# Side-chain replacements in an antibody Fv modelled against Rhizobium acylphosphatase

Target, acylphosphatase from Rhizobium: MTQRCERMVIDGALDSAALLPWVERHARKLGLEQTVCQADATRLILELTGPEELIDAMEIGCLLGPIDVWVDAIERSVKHG

Starting antibody Fv: VH: EVQLLESGGDLIQPGGSLRLSCAASGVTLSDYHMSWVRQAPGKGLEWVSIIGIGGRINYADSVKGRFTISRDNSKNTLYLQMHSLRAEDTAVYYCARQHNVYFMDVWGKGTTVTVSS VL: DIVMTQSPSFLSASVGDRVTITCRASQGIRFQLAWYQQKPGKAPKLLIQAAYILESGVPSRFSGSGSGTEFTLTISSLQPEDFATYYCQQFYKKPLTFGQGTKVEIK

The two are predicted to dock like this:
């Protein structure tokens, strides 16, 4: 219903071959528009567009994602028009 | 069935050292992040340390420099080496399997450390 | 550090009662909160992950709600085996911190 465009910053030890495929698959499953803005061994930055409730679900999914990563923090911000 | 069994808790004087062990069965410890959590008598829970799958380690400030977490994959065993023990380290120490670095989904039975003159 | 404060610290209730336990965080933690149950002489047991999600094998009478700074654990109809101490734990940032506990006892 209400469309949001949000930036999600994930920091940690993210050196897992399974992480990006999982993130992309989960966003697609939720019907979110997703762009990977930065992805390296310590930081993943996503831009997500869709209903806020589905962006919330995406965040839960990232918290519970592949067991072999180590997440230090996840931060979200709304992109202002 | 996943089981975690701690041992090595003892009565010890301040300044002493102990090594706690956590033997695992039904799970390969090297596939998981693992942590130690302690509970002082009649008190709540306090996170102590975590070791990640890739060997990344964190400690609570209260134990940093005195405690060392490690694991021996060939023995499927997690360790907590404690030095310079203080009365405030008195607690039941639990070994726990982490779901990522977030929360603990399997806990051991605990081993009791008492630091007293 | 993020301080987690539970309310009440102690609760006396009868079998069949609806029980509500509150957990407050000293800063926003979104929904990054877990609940544990601990019976006397036993290790804690995970009940709820991510504020809302029941762990496998946990009875449906348990539920969680809340976000941001205020969270609630509810037992819809208290059973004899539910007399225990309950802890919340945040996983928004390190160090991981627990609430002080809420002891639920028989009235």
């Amino acid at each position: 219903m209400t469309q949001r465009c949000e930036r999600m910053v994930i920091d940690g030890a993210l050196d897992s071959a399974a992480l990006l495929p999982w993130v992309e698959r989960h966003a697609r499953k939720l019907g979110l528009e997703q762009t990977v803005c930065q992805a390296d061994a310590t930081r993943l930055i996503l831009e997500l567009t869709g209903p806020e409730e589905l962006i919330d679900a995406m965040e839960i999914g990232c918290l519970l994602g592949p067991i072999d990563v180590w997440v230090d923090a996840i931060e979200r911000s709304v992109k202002h028009g | 069935e996943v089981q975690l069994l701690e041992s090595g808790g003892d009565l010890i004087q301040p300044g002493g050292s102990l090594r706690l062990s956590c033997a695992a069965s039904g799970v390969t410890l090297s596939d998981y992040h693992m942590s130690w959590v302690r509970q002082a008598p009649g008190k709540g829970l306090e996170w102590v340390s975590i070791i990640g799958i890739g060997g990344r380690i964190n400690y609570a400030d209260s134990v940093k420099g005195r405690f060392t977490i490690s694991r021996d994959n060939s023995k499927n065993t997690l360790y907590l080496q404690m030095h310079s023990l203080r009365a405030e380290d008195t607690a039941v120490y639990y070994c726990a399997r982490q779901h990522n670095v977030y929360f603990m989904d399997v806990w051991g039975k605990g081993t009791t450390v008492t630091v007293s003159s | 550090d993020i301080v987690m404060t539970q309310s009440p610290s102690f609760l006396s209730a009868s079998v069949g009662d609806r029980v509500t336990i509150t957990c407050r965080a000293s800063q926003g933690i979104r929904f990054q909160l877990a609940w544990y149950q601990q019976k006397p002489g036993k290790a804690p047991k995970l009940l709820i992950q991510a504020a809302y999600i029941l762990e496998s094998g946990v009875p449906s009478r348990f539920s969680g709600s809340g976000s941001g700074t205020e969270f609630t654990l509810t037992i819809s109809s208290l059973q004899p085996e539910d007399f225990a101490t309950y802890y919340c734990q945040q996983f928004y940032k390190k160090p991981l911190t627990f609430g002080q506990g809420t002891k639920v006892e028989i009235k």

The site on the target spans a helical face (D56 to L64), a loop (G65 to V69) and strand residues A13 and W70 to R76. Initially, the heavy chain lies mainly against the loop and W70, and light-chain CDR-L1 against the helix. Numbering is sequential along each chain.

All structures and effects are computed, not measured experimentally. Each mutant is built from and compared with the incumbent, the best design so far.

## 1. Heavy-chain V101→T + Y102→V

This CDR-H3 pair is predicted to boost binding. T101 keeps valine's contact with target W70, and its hydroxyl allows a hydrogen bond to the target V71 backbone. V102 retains target L63 but no longer reaches V71. Light-chain Q32 also gains a hydrogen bond to target E59. Neither replacement can be credited alone, and both are carried forward.

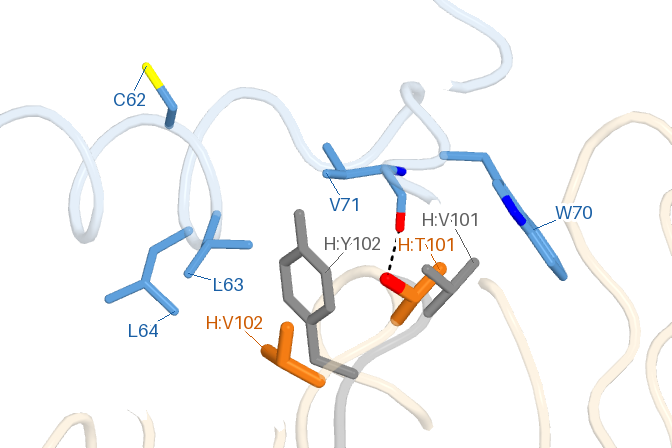
Heavy-chain V101→T + Y102→V near target L63, W70 and V71, with old side chains gray, new ones orange and target residues blue. Throughout, dashed lines are the polar contacts of just the one model drawn; the description keeps to bonds found in a majority of the models.

## 2. Heavy-chain H33→W

Computed binding goes down. In CDR-H1, histidine hydrogen-bonds to the target V69 backbone, whereas tryptophan bonds to the I67 backbone and rests against V69 and W70. The bulky indole may displace its neighbours, since heavy-chain H99 and T101 lose hydrogen bonds and heavy-chain R56 trades target D72 for D15. The incumbent stays.

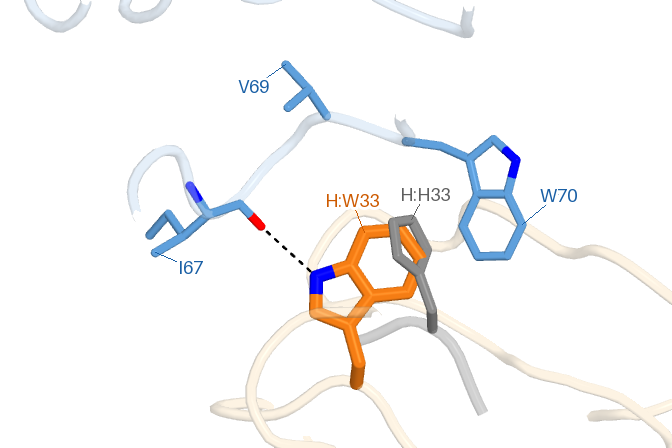
Heavy-chain H33→W with target I67, V69 and W70.

## 3. Heavy-chain H33→F

Phenylalanine is predicted to boost binding. It gives up the hydrogen bond to target V69 and lies against D68 and W70. A nonpolar ring smaller than tryptophan's may supply useful packing without disturbing nearby contacts. F33 is retained.

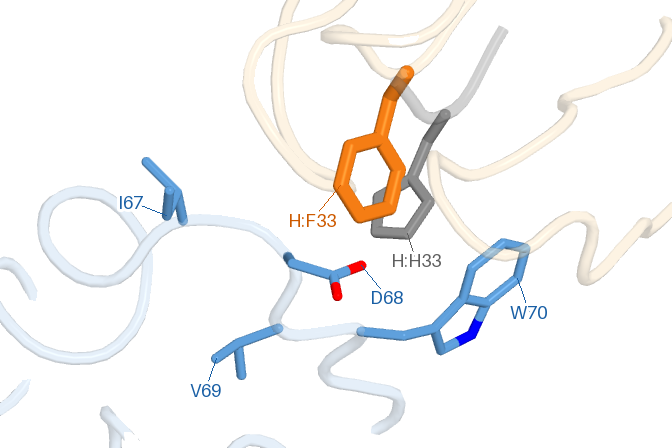
Heavy-chain H33→F beside target I67, D68, V69 and W70.

## 4. Heavy-chain V102→F

Computed binding goes up. Valine touches only target L63, while phenylalanine also reaches V71, plausibly covering more hydrophobic surface. Heavy-chain N100 shifts its hydrogen bonds from the backbone of target L63 and P66 to that of V69 and V71, and heavy-chain H99 takes over the bond to L63. This mutant becomes the incumbent.

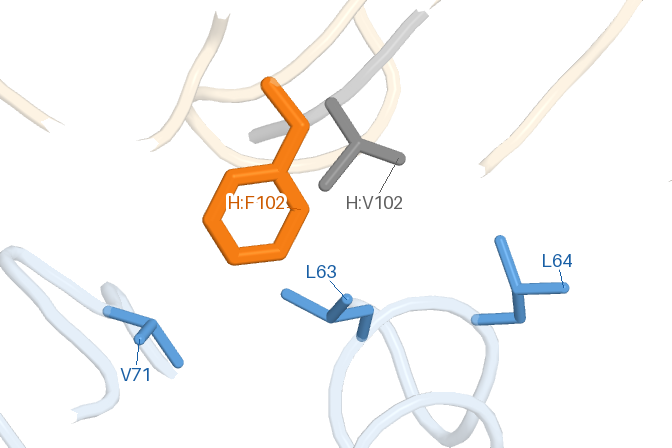
Heavy-chain V102→F with target L63, L64 and V71.

## 5. Heavy-chain F33→T + R56→D

Together these are predicted to diminish binding greatly, and no reliable complex emerges. In the incumbent, both residues touch target W70, and R56 in CDR-H2 also meets A13 and forms a salt bridge with D72. Shorter side chains could uncover W70, and aspartate could repel D72, but the effects cannot be separated. Both are discarded.

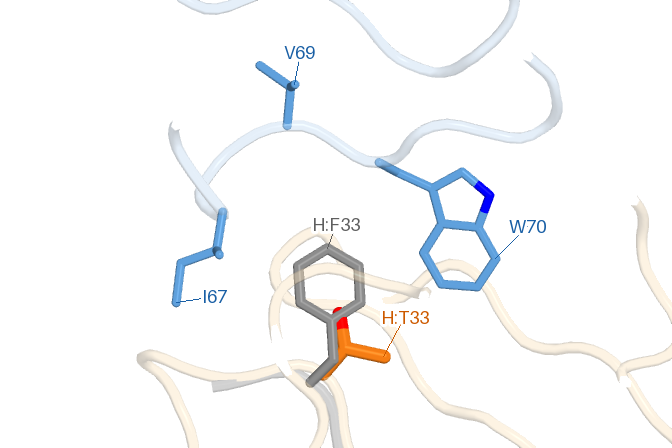
Heavy-chain F33→T, overlaid on the incumbent's pose, near target I67, V69 and W70.

## 6. Heavy-chain F102→I

Computed binding goes down sharply. Isoleucine contacts target L63 and L64 rather than L63 and V71. Heavy-chain N100 also loses V71, and H99 its hydrogen bond to target L63. A flat ring seems to fit better than a branched chain, although the contacts do not fully explain so large a drop. F102 stays.

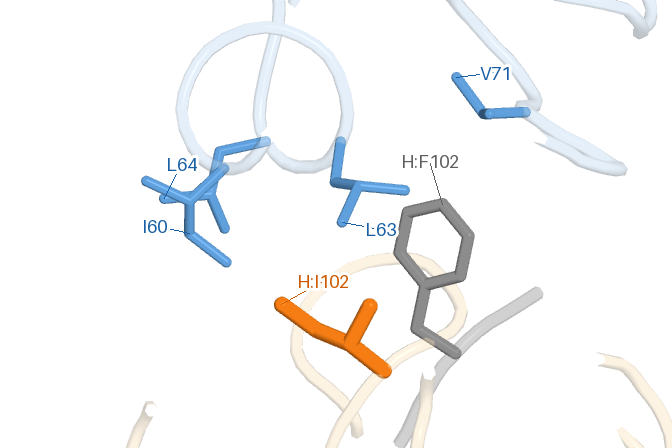
Heavy-chain F102→I among target I60, L63, L64 and V71.

## 7. Light-chain F91→L

A large loss of binding is predicted. F91 in CDR-L3 rests on target L63, whereas the leucine mutant cannot be placed with confidence. Leucine is also hydrophobic, so the ring's size or shape probably matters, perhaps in supporting adjacent loops. The replacement is dropped.

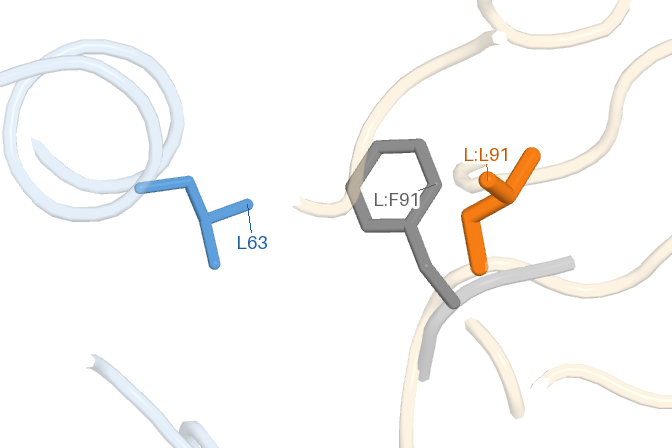
Light-chain F91→L next to target L63.

## 8. Heavy-chain F102→H

Histidine is predicted to diminish binding. It preserves the contacts with target L63 and V71 and hydrogen-bonds to the L63 backbone, but heavy-chain H99 loses its own bond there. Heavy-chain I53 and light-chain Q49 also lose contact with target D68 and L64, respectively. A polar ring may suit this hydrophobic patch less well, and F102 remains.

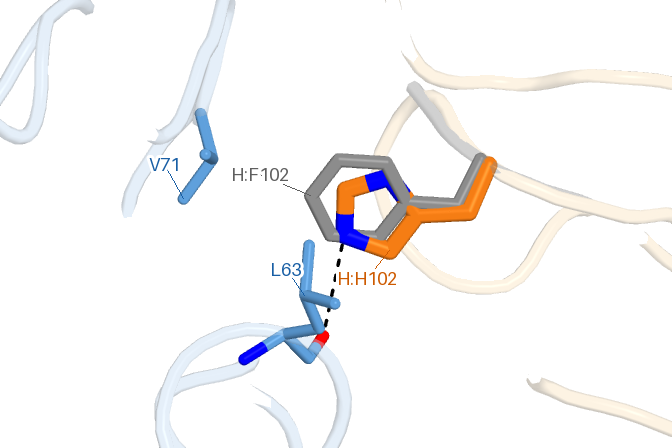
Heavy-chain F102→H with target L63 and V71.

## 9. Heavy-chain R56→G

Computed binding falls steeply, and the mutant's placement is uncertain. Glycine removes the side chain that lies against target A13 and W70 and pairs with D72. Lost packing, lost charge and a more flexible loop could each contribute. R56 is kept.

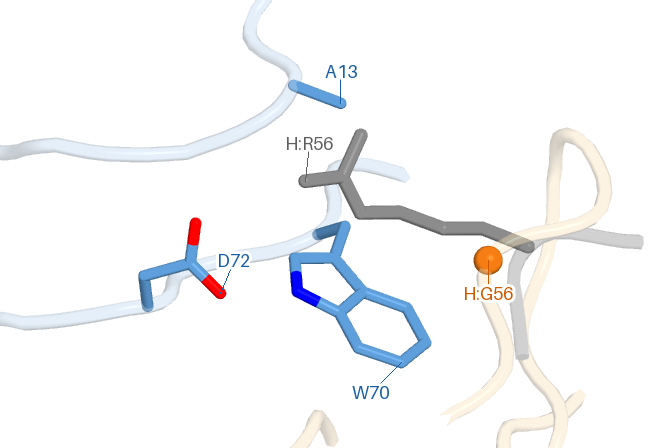
Heavy-chain R56→G, overlaid on the incumbent's pose, with target A13, W70 and D72.

## 10. Light-chain Q32→L

This replacement is predicted to diminish binding markedly. Q32 in CDR-L1 packs against target L63 and hydrogen-bonds to E59 and the I74 backbone, linking helix and strand. Leucine only grazes these residues, and its lack of an amide probably accounts for the loss. The incumbent is unchanged.

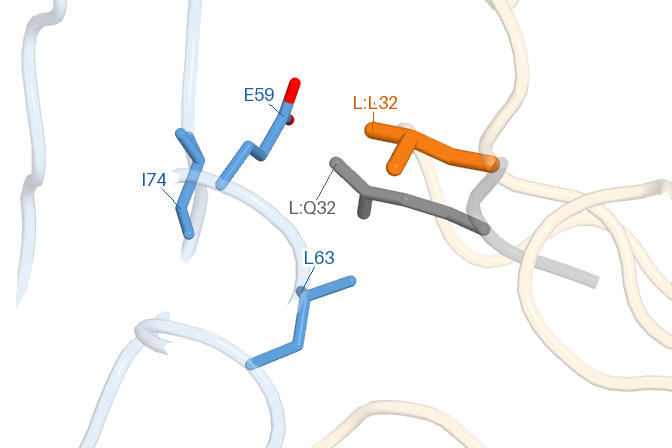
Light-chain Q32→L near target E59, L63 and I74.

## 11. Heavy-chain R56→W + light-chain F91→P

Computed binding goes down substantially, with no dependable model of the complex. Tryptophan cannot reproduce arginine's salt bridge to target D72, while proline removes the ring against target L63 and constrains CDR-L3. Both positions have proved sensitive individually, so either could be responsible. Neither replacement is kept.

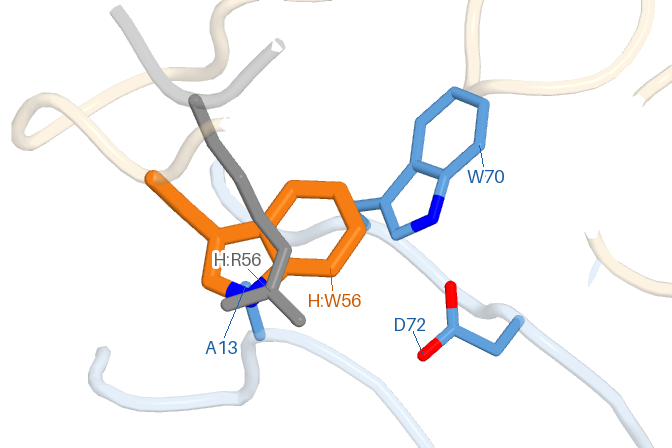
Heavy-chain R56→W with target A13, W70 and D72.

## 12. Heavy-chain N100→L

Leucine is predicted to diminish binding severely, and no convincing arrangement is found. N100 in CDR-H3 touches target V71 and hydrogen-bonds to the V69 and V71 backbone. Leucine is similar in size but nonpolar, so it would probably leave those backbone groups without a partner. N100 stays.

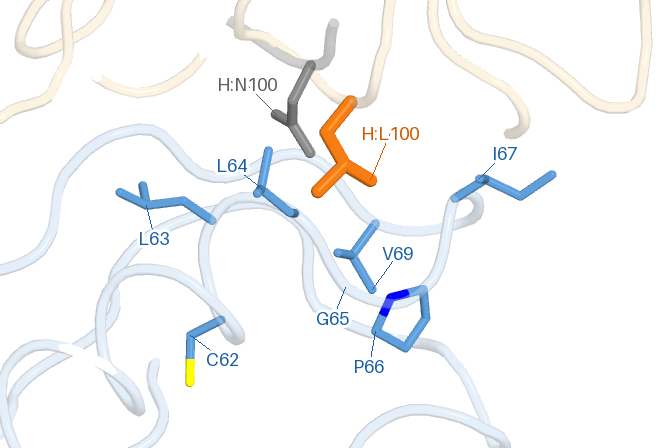
Heavy-chain N100→L beside target C62 to I67 and V69.

## 13. Light-chain R30→Y

Computed binding goes up. R30 in CDR-L1 forms a salt bridge with target E59 and a hydrogen bond to the I74 backbone, but sits close to the like-charged R76. Tyrosine gives up those bonds, keeps the packing against E75 and R76, and hydrogen-bonds to the R76 backbone. Meanwhile, the light-chain F31 backbone gains a bond to target E59. Relief of repulsion may help, and Y30 joins the incumbent.

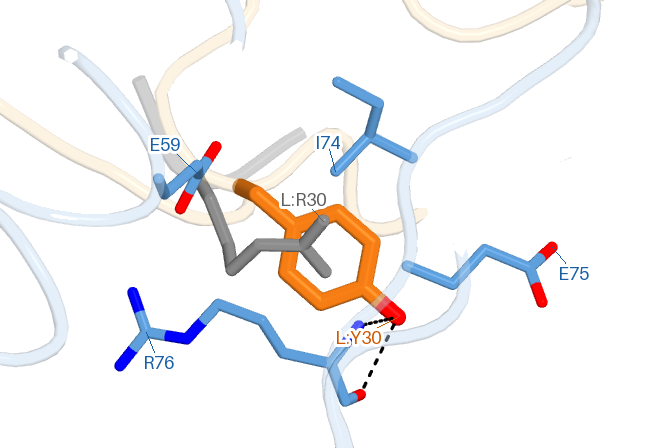
Light-chain R30→Y with target E59, I74, E75 and R76.

## 14. Heavy-chain F102→P + light-chain Y30→A

The pair is predicted to diminish binding greatly, leaving its orientation on the target unresolved. It removes the rings that cover target L63 and V71 on one side and E75 and R76 on the other. Proline may also distort CDR-H3. The individual contributions are unknown, and both replacements are rejected.

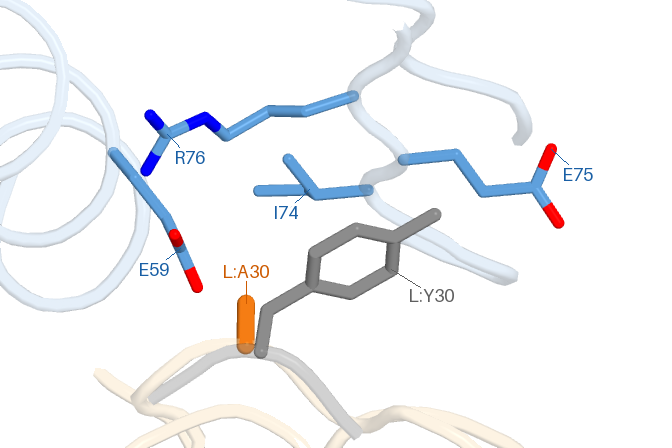
Light-chain Y30→A, overlaid on the incumbent's pose, near target E59, I74, E75 and R76.

## 15. Heavy-chain T101→P + light-chain F31→N

Computed binding drops sharply, and the modelled complex is unreliable. T101 touches target W70 and bonds to the V71 backbone, while F31 in CDR-L1 covers target D56, E59 and I60. Proline lacks hydrogen-bond donors, and asparagine offers little nonpolar surface, so either could be at fault. The incumbent stands.

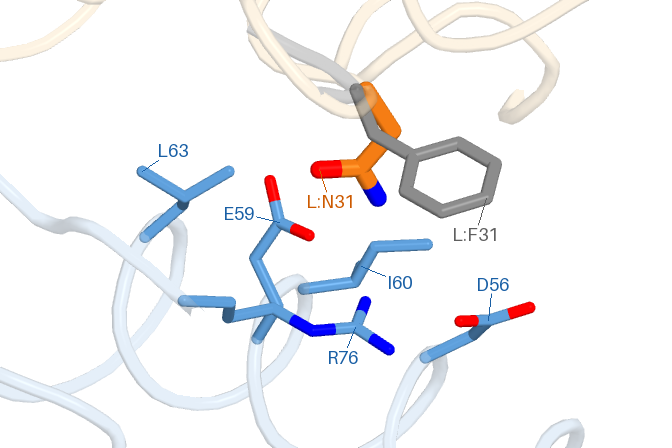
Light-chain F31→N, overlaid on the incumbent's pose, with target D56, E59, I60, L63 and R76.

## 16. Heavy-chain I53→V

Computed binding is essentially unchanged. I53 in CDR-H2 touches target D68, whereas the shorter valine makes no persistent contact. This pairing of a nonpolar side chain with an acidic one apparently contributes little. I53 is retained.

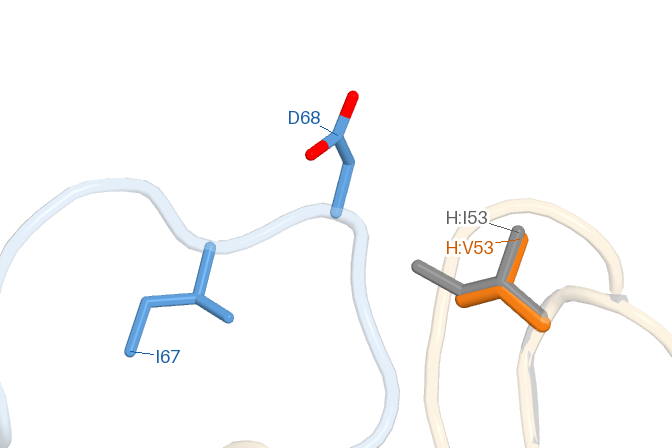
Heavy-chain I53→V near target I67 and D68.

## 17. Heavy-chain Y32→F

No appreciable change in binding is predicted. Y32 in CDR-H1 only brushes target I67, and phenylalanine has no consistent contact, suggesting that the hydroxyl matters little. Y32 stays.

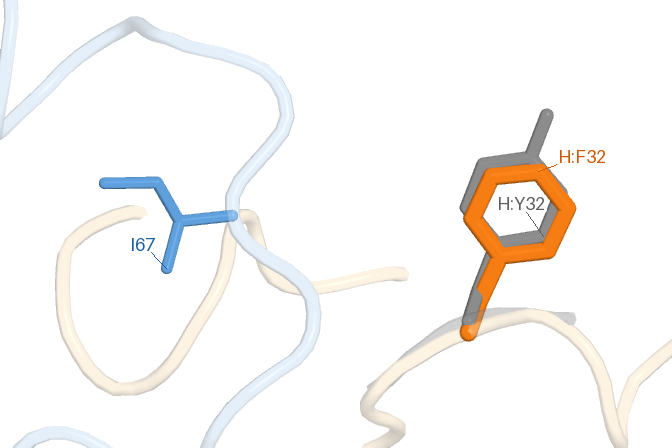
Heavy-chain Y32→F next to target I67.

## Final design and target preferences

The best design overall is mutant 13, which differs from the start by heavy-chain H33→F + V101→T + Y102→F and light-chain R30→Y. Its interface is confidently modelled, and its predicted binding is far stronger than that of the starting Fv.

Final antibody Fv: VH: EVQLLESGGDLIQPGGSLRLSCAASGVTLSDYFMSWVRQAPGKGLEWVSIIGIGGRINYADSVKGRFTISRDNSKNTLYLQMHSLRAEDTAVYYCARQHNTFFMDVWGKGTTVTVSS VL: DIVMTQSPSFLSASVGDRVTITCRASQGIYFQLAWYQQKPGKAPKLLIQAAYILESGVPSRFSGSGSGTEFTLTISSLQPEDFATYYCQQFYKKPLTFGQGTKVEIK

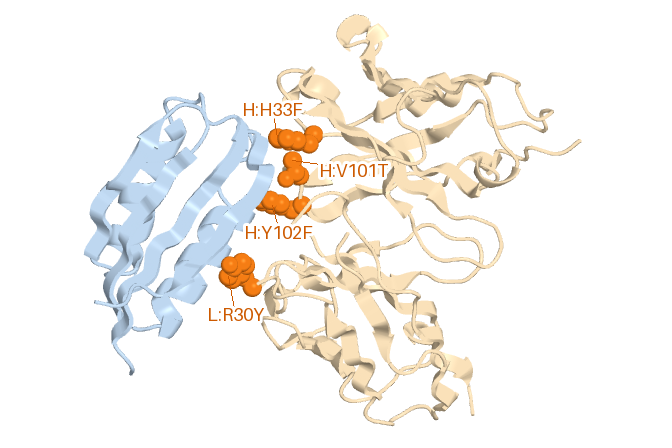
The final complex, with the target pale blue, the binder pale orange and side chains that differ from the start as orange spheres.

The predictions favor nonpolar rings over the target's hydrophobic residues: heavy-chain F102 on L63 and V71, light-chain F91 on L63, and heavy-chain F33 on W70. Near target R76, they prefer neutral tyrosine to arginine at light-chain position 30. They also favor keeping heavy-chain R56, which still lies against target W70 in the final model, although its salt bridge to D72 is no longer seen.

Among these rings, the predictions favor amides that can hydrogen-bond to the target: heavy-chain N100 to the V69 and V71 backbone, and light-chain Q32 to E59 and the I74 backbone. Heavy-chain T101 and light-chain F31 also make close contacts, but neither is tested alone. Heavy-chain positions 32 and 53 tolerate the conservative replacements tried.

The computed results argue against leucine in place of either amide or light-chain F91, and against tryptophan at heavy-chain 33, glycine at heavy-chain 56, and isoleucine or histidine at heavy-chain 102. Overall, they favor well-fitted aromatic packing combined with polar side chains that reach the target's exposed backbone.